# Changing a nanobody against an Actinoplanes DUF6292 protein

The target is a DUF6292 domain-containing protein from Actinoplanes.

Target sequence: MTPWEYLRAVAEALEAAGVAVADWRADDDEGWIPFDRARPSAVTWDYDQAGLGWSAQTGWYLLLITSPGRRVSRPLPATATAEPSVVVAAVLDCR

Starting nanobody, numbered sequentially along the chain: QVQLQESGGGLVQAGGSLRLSCAASGTNFYIFFMGWYRQAPGKEREFVAAISRDGRTNYADSVKGRFTISRDNAKNTVYLQMNSLKPEDTAVYYCAVLALVIPGLKVRDYWGQGTQVTVSS

Predicted starting complex, target first:
């Protein structure tokens, strides 16, 4: 499974679980899934922007951003090869 | 990497208008905010306006009601419409972008080269 296919599978699993996502992007080793703030979602954040980062070396993390540029990164308990359902559970547990 | 191209500065009489533009380009980036800062000679750089990806705007008190920020997400371009210009608005205006870049997954500030705005009385 390519990183692109893996991030797509995670994004689809998030949507299926009611977590609204706006997009997904990947290169060989890294990916990004921004949350969609325009739709109702099972998770919301008191931040201007939020999303999931993925690294083939370090796994999943939550990125939260406020204007004008405060940034918080929190590792998720999901490895870089975690099943999409494991990533979804980790996101929901951060509610 | 993200590159920023600014345009629209110049000389204008007090009470006049100018429109600044800034286009972001590069590969595999995701923009969170675009905006403008300005710096007058001998002063620190100050915030002017910003717009989030979802269109939420924020303005410095000194420009509220006179300046309007907008963006075209398809073109990764931000605009600053500056009306009712005053001599106090004279400064170099810098485009600023907060973006995530892949590879690296780094969230960084990117700055334009600056464009001069001069408001004569």
């Amino acid at each position: 499974m390519t990183p692109w296919e893996y991030l797509r599978a995670v994004a689809e699993a998030l949507e299926a679980a009611g977590v609204a996502v706006a997009d997904w992007r990947a290169d060989d080793d890294e990916g990004w899934i921004p949350f969609d703030r325009a739709r109702p979602s099972a998770v919301t954040w008191d931040y201007d922007q939020a999303g999931l980062g993925w690294s083939a070396q370090t796994g999943w993390y939550l990125l939260l951003i406020t204007s004008p540029g405060r940034r918080v990164s929190r590792p998720l308990p999901a490895t870089a090869t975690a099943e999409p359902s494991v990533v979804v559970a980790a996101v929901l547990d951060c509610r | 990497q993200v590159q920023l191209q600014e345009s629209g500065g110049g000389l204008v009489q007090a009470g006049g208008s100018l429109r600044l533009s800034c286009a972001a380009s590069g590969t595999n980036f995701y923009i969170f905010f675009m905006g403008w800062y300005r710096q007058a000679p001998g002063k620190e750089r100050e915030f002017v306006a910003a717009i989030s990806r979802d269109g939420r705007t924020n303005y410095a008190d000194s420009v509220k009601g006179r300046f309007t920020i907008s963006r075209d997400n398809a073109k990764n371009t931000v605009y600053l419409q500056m009306n009712s210009l005053k001599p106090e608005d004279t400064a170099v205006y810098y485009c600023a972008v907060l973006a995530l870049v892949i590879p690296g997954l780094k969230v960084r500030d990117y700055w334009g080269q600056g464009t001069q705005v001069t408001v004569s009385s």

All structures and binding effects described here are computed rather than measured.

## Step 1: D54T/L105M

Changing the binder by D54T in CDR2 and L105M in CDR3 gives higher predicted affinity. D54 forms a salt bridge with target R37, whereas T54 rests against target D48 and hydrogen-bonds to it. A neutral hydroxyl plausibly suits that acidic neighbor better than a second carboxylate. M105 keeps the leucine's contact with target E30 and exchanges target Y61 for G31.

Some contacts disappear elsewhere, including the salt bridge from binder D109 to target R71. Neither change can be credited alone, and both enter the reference, the best design so far, against which the next step is judged.

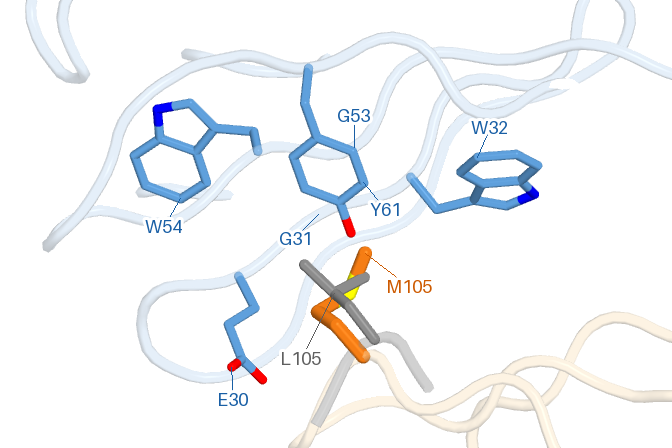
L105M, with the old side chain in gray, the new one in orange and target residues, including E30, G31 and Y61, in blue. Throughout, dashed lines are the polar contacts of just the one model drawn; the description keeps to bonds found in a majority of the models.

## Step 2: I102K/V107I

With I102K/V107I in CDR3, predicted binding is far weaker. In the reference, I102 lies against target R25, D27, E30 and G31, while V107 touches target R71 and makes a backbone hydrogen bond to it. The variant cannot be placed reliably on the target. Lysine might seem suited to the nearby acids, but losing a branched hydrophobic side chain could cost more, and the extra bulk at 107 may also contribute. The reference stands.

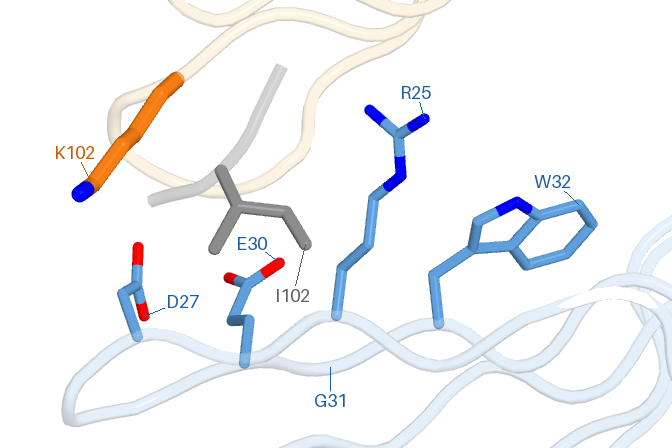
I102K among target R25, D27, E30, G31 and W32.

## Step 3: F32V/F33G

The CDR1 pair F32V/F33G has a strongly negative predicted effect. F32 sits against target W32, Q49 and I65, with a backbone hydrogen bond to Q49, and F33 covers target T66, S67 and P68. Valine and glycine remove most of this aromatic surface, which probably explains why no dependable binding arrangement emerges. Both phenylalanines stay.

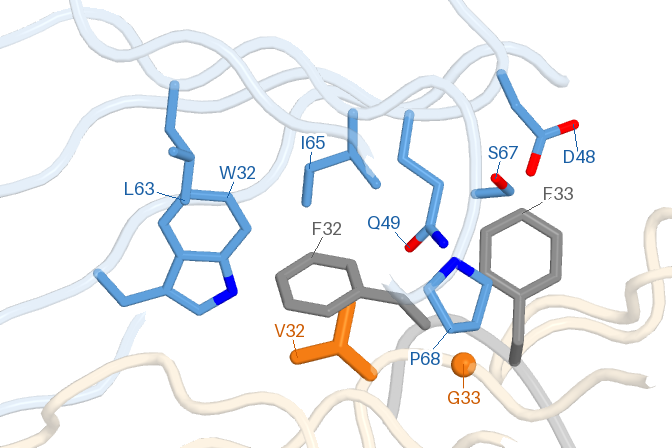
F32V/F33G beside target W32, Q49, I65, S67 and P68.

## Step 4: R53N/V101T

Combining R53N in CDR2 with V101T in CDR3 makes predicted affinity much lower. R53 only grazes target Q49, V101 has no persistent target partner, and the variant's placement is uncertain. The contacts therefore do not explain the loss. Neither change is kept.

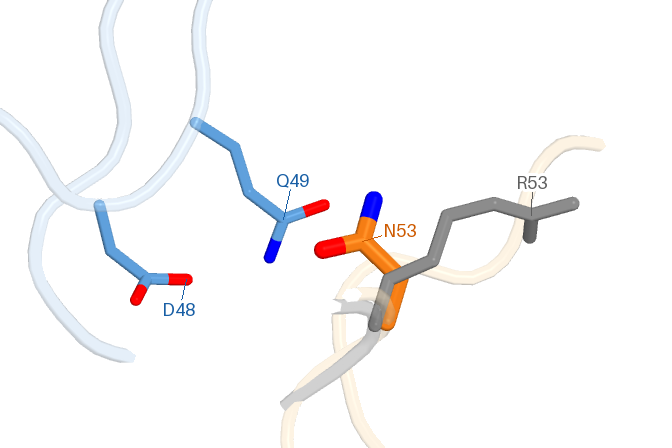
R53N near target D48 and Q49, with the variant superimposed on the reference pose.

## Step 5: Y30M

Predicted binding becomes much weaker with Y30M in CDR1. Tyrosine lies against target R25, W32 and P34, all of which can pair well with a flat aromatic ring. Flexible methionine presumably cannot reproduce that fit, and it yields no trustworthy model of the complex. The reference keeps Y30.

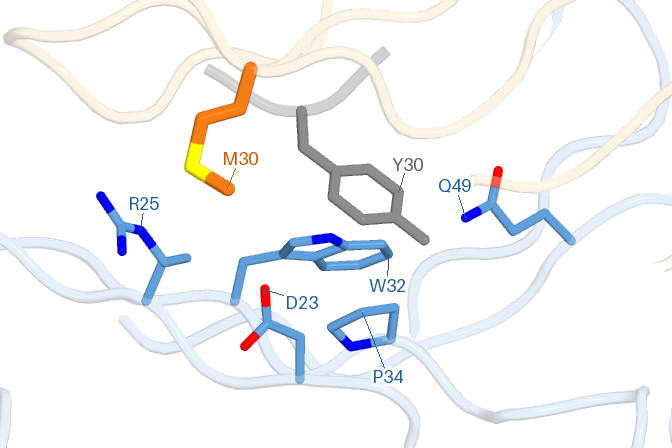
Y30M with target R25, W32 and P34.

## Step 6: M105L/V107I

The predicted effect of M105L/V107I in CDR3 is negative. The pair alters the side chains touching target E30 and G31 (M105) and target R71 (V107), leaving the binding geometry unresolved. V107I also appears in step 2, which suggests that isoleucine fits poorly here, but the return to leucine at 105 could equally be responsible. Both changes are dropped.

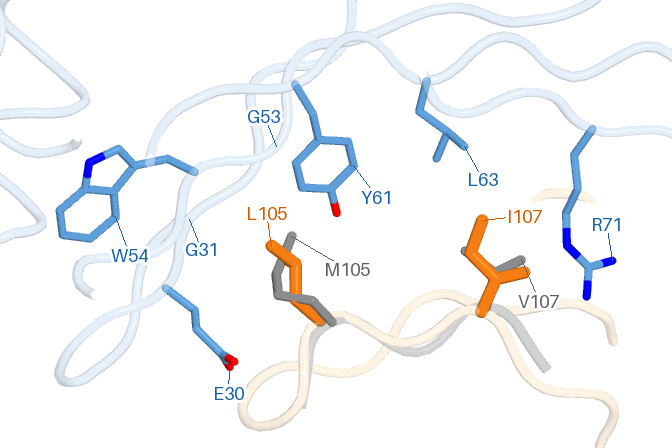
M105L/V107I near target E30, G31, Y61, L63 and R71.

## Step 7: F29I

F29I in CDR1 leaves predicted affinity far lower. F29 engages target R25 through a backbone hydrogen bond, which isoleucine could in principle also make, yet the variant has no well-defined position on the target. The ring may help shape the loop, though the contacts cannot establish this. F29 remains.

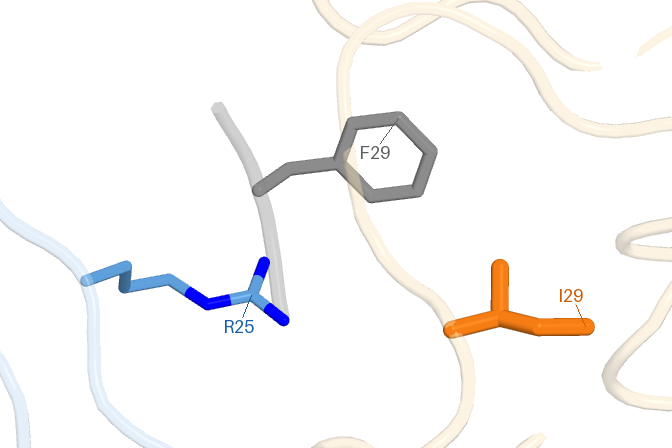
F29I beside target R25, with the variant overlaid on the reference pose.

## Step 8: P103A

With P103A in CDR3, predicted binding is stronger. Proline rests against target D27, while alanine only brushes target D27 and E30. Binder I102 also loses target G31, and binder R53 approaches the similarly charged target R25. These contacts do not account for the gain; one possibility is that removing proline's ring lets the loop relax. P103A joins the reference.

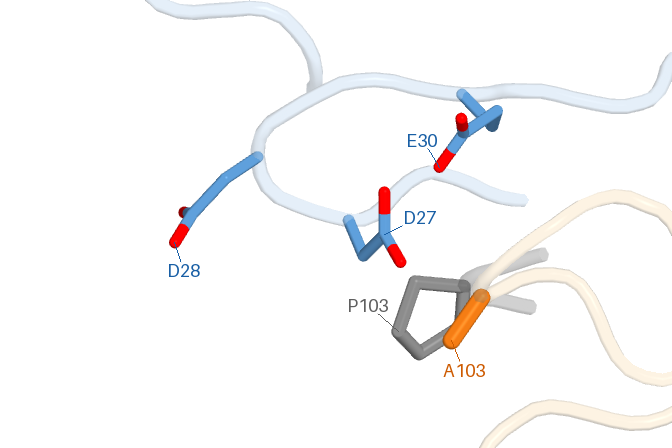
P103A next to target D27, D28 and E30.

## Step 9: N28T

The CDR1 change N28T lowers predicted affinity. Asparagine hydrogen-bonds to the backbone of target A26, whereas threonine makes no lasting contact with the target. Both are polar, but the shorter, branched threonine probably cannot reach the same partner. The reference retains N28.

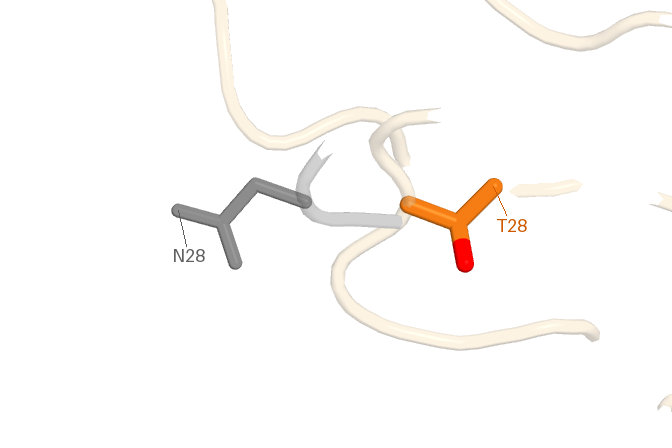
N28T, with the earlier binder superimposed on the new pose and no target residue near enough to draw.

## Step 10: Y30F

For Y30F in CDR1, the predicted effect is strongly negative. Phenylalanine still meets target W32 and P34, but other contacts shift. Binder F32 loses its backbone hydrogen bond to target Q49, and binder F33 and L98 both leave target P68. New contacts form from F33 to target Q49 and from binder V107 to target I65.

Only a hydroxyl has been removed, so that group may help set how the wider interface sits. The change is rejected.

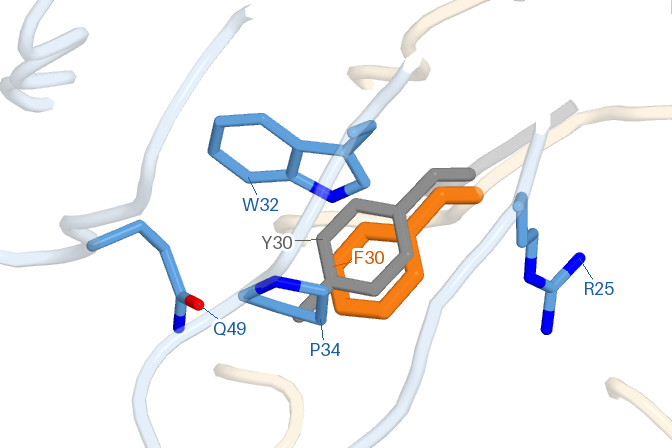
Y30F alongside target R25, W32, P34 and Q49.

## Step 11: R108E

Predicted affinity is higher after R108E in CDR3. Neither arginine nor glutamate touches the target consistently, so no direct contact explains the result. The charge reversal might act through longer-range electrostatics or the loop's conformation. E108 is carried forward.

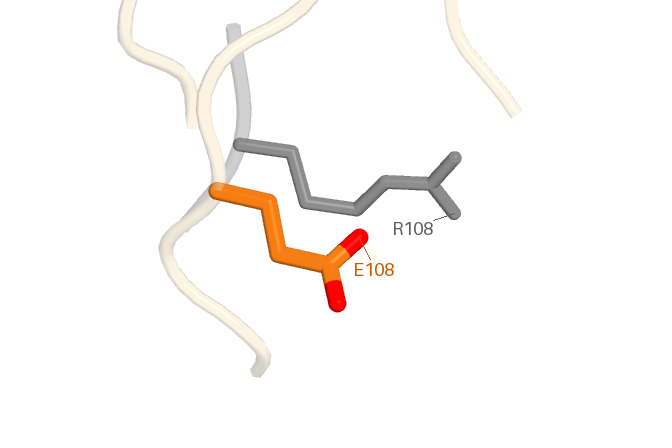
R108E, with no target residue close enough to be shown.

## Step 12: L98P

L98P, near the start of CDR3, makes predicted binding far weaker. Leucine leans on target P68, while the proline variant finds no reliable fit. Proline restricts the backbone and removes its amide hydrogen, so it may distort the base of the loop. The reference is unchanged.

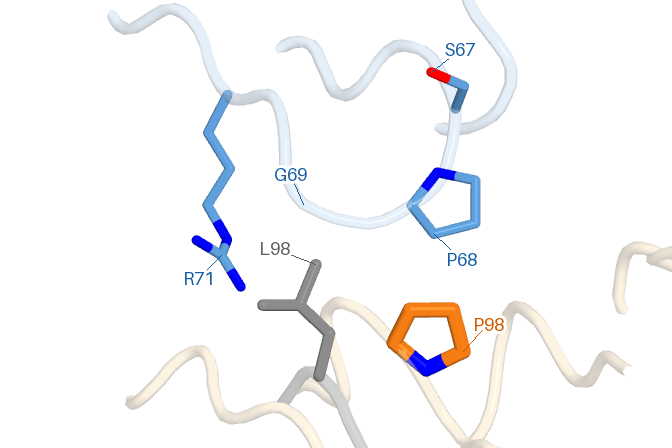
L98P facing target S67, P68, G69 and R71.

## Step 13: N28S/Y30F

Together, N28S/Y30F in CDR1 give much lower predicted affinity. The pair removes the amide that bonds to the backbone of target A26 and the hydroxyl of the ring against target W32 and P34. The resulting complex is too uncertain to interpret. Since Y30F alone causes a large loss, this step says little about serine at 28. Neither change is adopted.

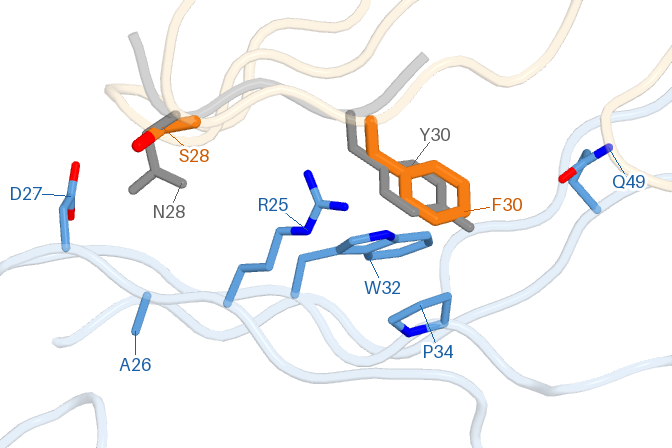
N28S/Y30F with target R25, A26, W32 and P34.

## Step 14: Y30D

Y30D in CDR1 has a large negative predicted effect. A short, charged side chain replaces the ring that meets target W32 and P34, and no convincing arrangement results. Aspartate is probably a poor match for these largely nonpolar partners. Taken with methionine and phenylalanine, it suggests that the site needs both ring and hydroxyl, and Y30 stays.

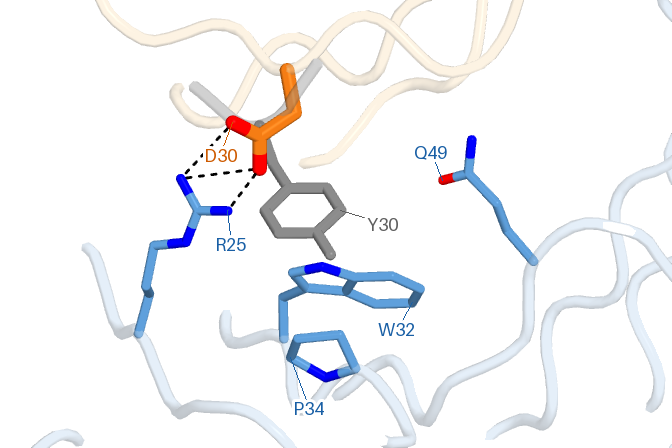
Y30D near target R25, W32, P34 and Q49.

## Step 15: F33L

Predicted binding is much weaker with F33L in CDR1. F33 spans target I65, S67 and P68 in the reference, while the leucine variant cannot be positioned with confidence. Hydrophobicity alone appears insufficient, perhaps because covering this stretch takes a broad, flat ring. F33 is retained.

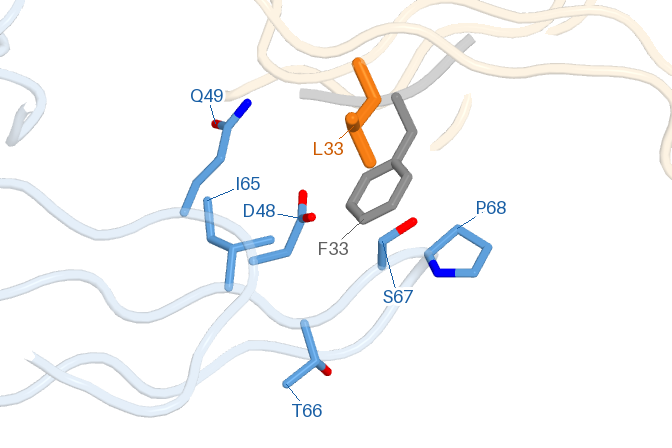
F33L against target I65, T66, S67 and P68.

## Step 16: L98E

The predicted effect of L98E in CDR3 is positive. Glutamate preserves the contact with target P68 and adds a hydrogen bond to the backbone of target G69 and a salt bridge with target R71. Its methylene groups seem to take over leucine's role while its carboxylate reaches polar partners.

Elsewhere, binder T54 gains packing against target D48, binder I102 loses target D27, and binder V107 loses its backbone hydrogen bond to target R71. E98 becomes part of the reference.

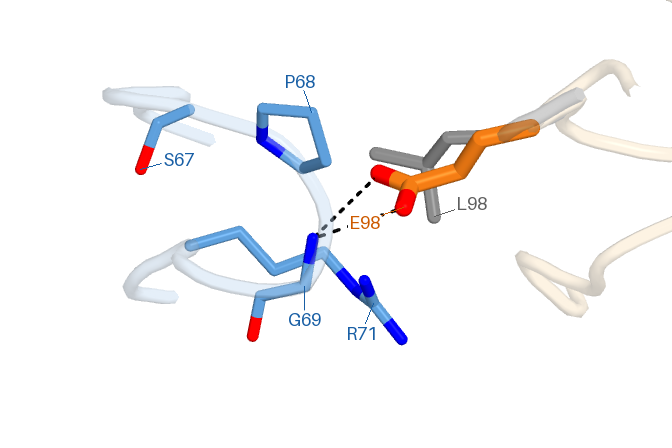
L98E facing target S67, P68, G69 and R71.

## Step 17: E98M/I102V

With E98M/I102V in CDR3, predicted affinity is lower. Methionine touches target I65 and P68 but lacks glutamate's polar bonds to target G69 and R71. The smaller V102 keeps target A26 and E30 and picks up G31, while losing R25 and W32. Either loss could explain the result, and the reference keeps E98 and I102.

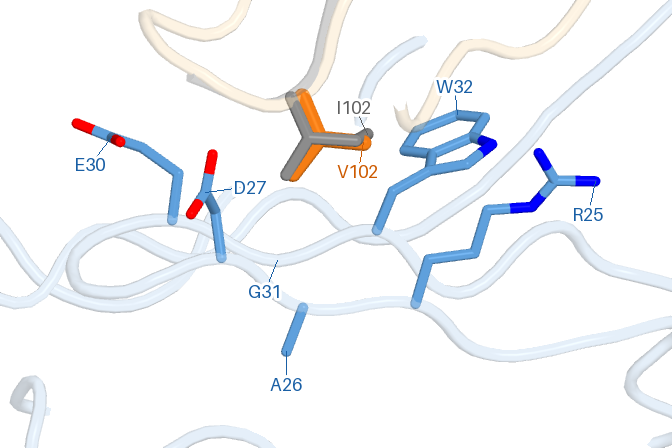
I102V among target R25, A26, E30, G31 and W32.

## Step 18: N28W/R53T

Pairing N28W in CDR1 with R53T in CDR2 gives far weaker predicted binding. Bulky tryptophan replaces the amide bonded to the backbone of target A26, and threonine replaces an arginine in slight contact with target Q49. No reliable complex emerges. Crowding at 28 is plausible, but R53 is also replaced in the large loss of step 4, so either change may matter. Both are discarded.

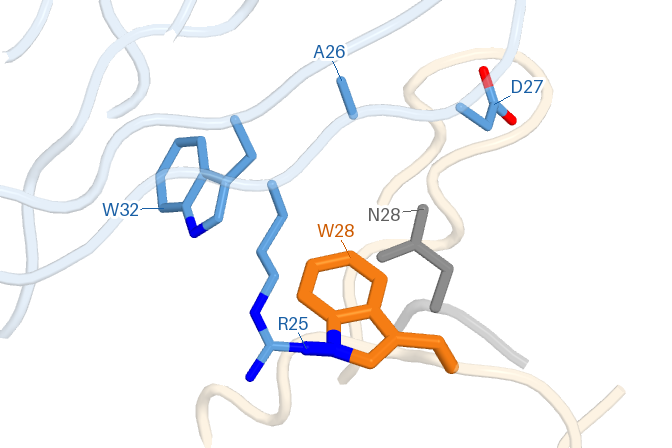
N28W beside target R25, A26, D27 and W32.

## The final design and what the target favors

The best design is the reference from step 16. It carries D54T/L98E/P103A/L105M/R108E, has a confidently modelled interface, and shows far higher predicted affinity than the starting nanobody.

Final sequence: QVQLQESGGGLVQAGGSLRLSCAASGTNFYIFFMGWYRQAPGKEREFVAAISRTGRTNYADSVKGRFTISRDNAKNTVYLQMNSLKPEDTAVYYCAVEALVIAGMKVEDYWGQGTQVTVSS

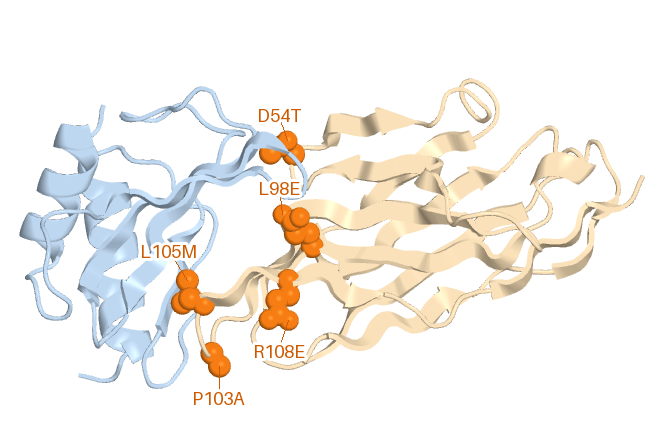
The final complex, with the target in pale blue, the binder in pale orange and side chains that differ from the start as orange spheres.

The predictions favor an aromatic CDR1: tyrosine at 30 against target W32 and P34, phenylalanine at 32 against target W32, Q49, L63 and I65, and phenylalanine at 33 across target I65, S67 and P68. Beside them, they favor asparagine at 28 to reach the backbone of target A26, and phenylalanine at 29, although its bond to target R25 is a backbone one.

In CDR2, the favored design surrounds target D48 with hydrogen bonds from binder S52 and T54 and a salt bridge from binder R56. In CDR3, hydrophobic L100, I102 and M105 gather around target W32, and binder G104 makes a backbone hydrogen bond to target E30. Glutamate at 98 pairs with target R71, which binder V107 also touches. Alanine at 103 and glutamate at 108 are preferred for reasons the contacts leave open.

The predictions argue against shrinking the CDR1 aromatics, removing the Y30 hydroxyl, replacing N28 or putting proline at 98. They also discourage the substitutions tried at binder R53, V101, I102 and V107, though that evidence comes only from paired changes.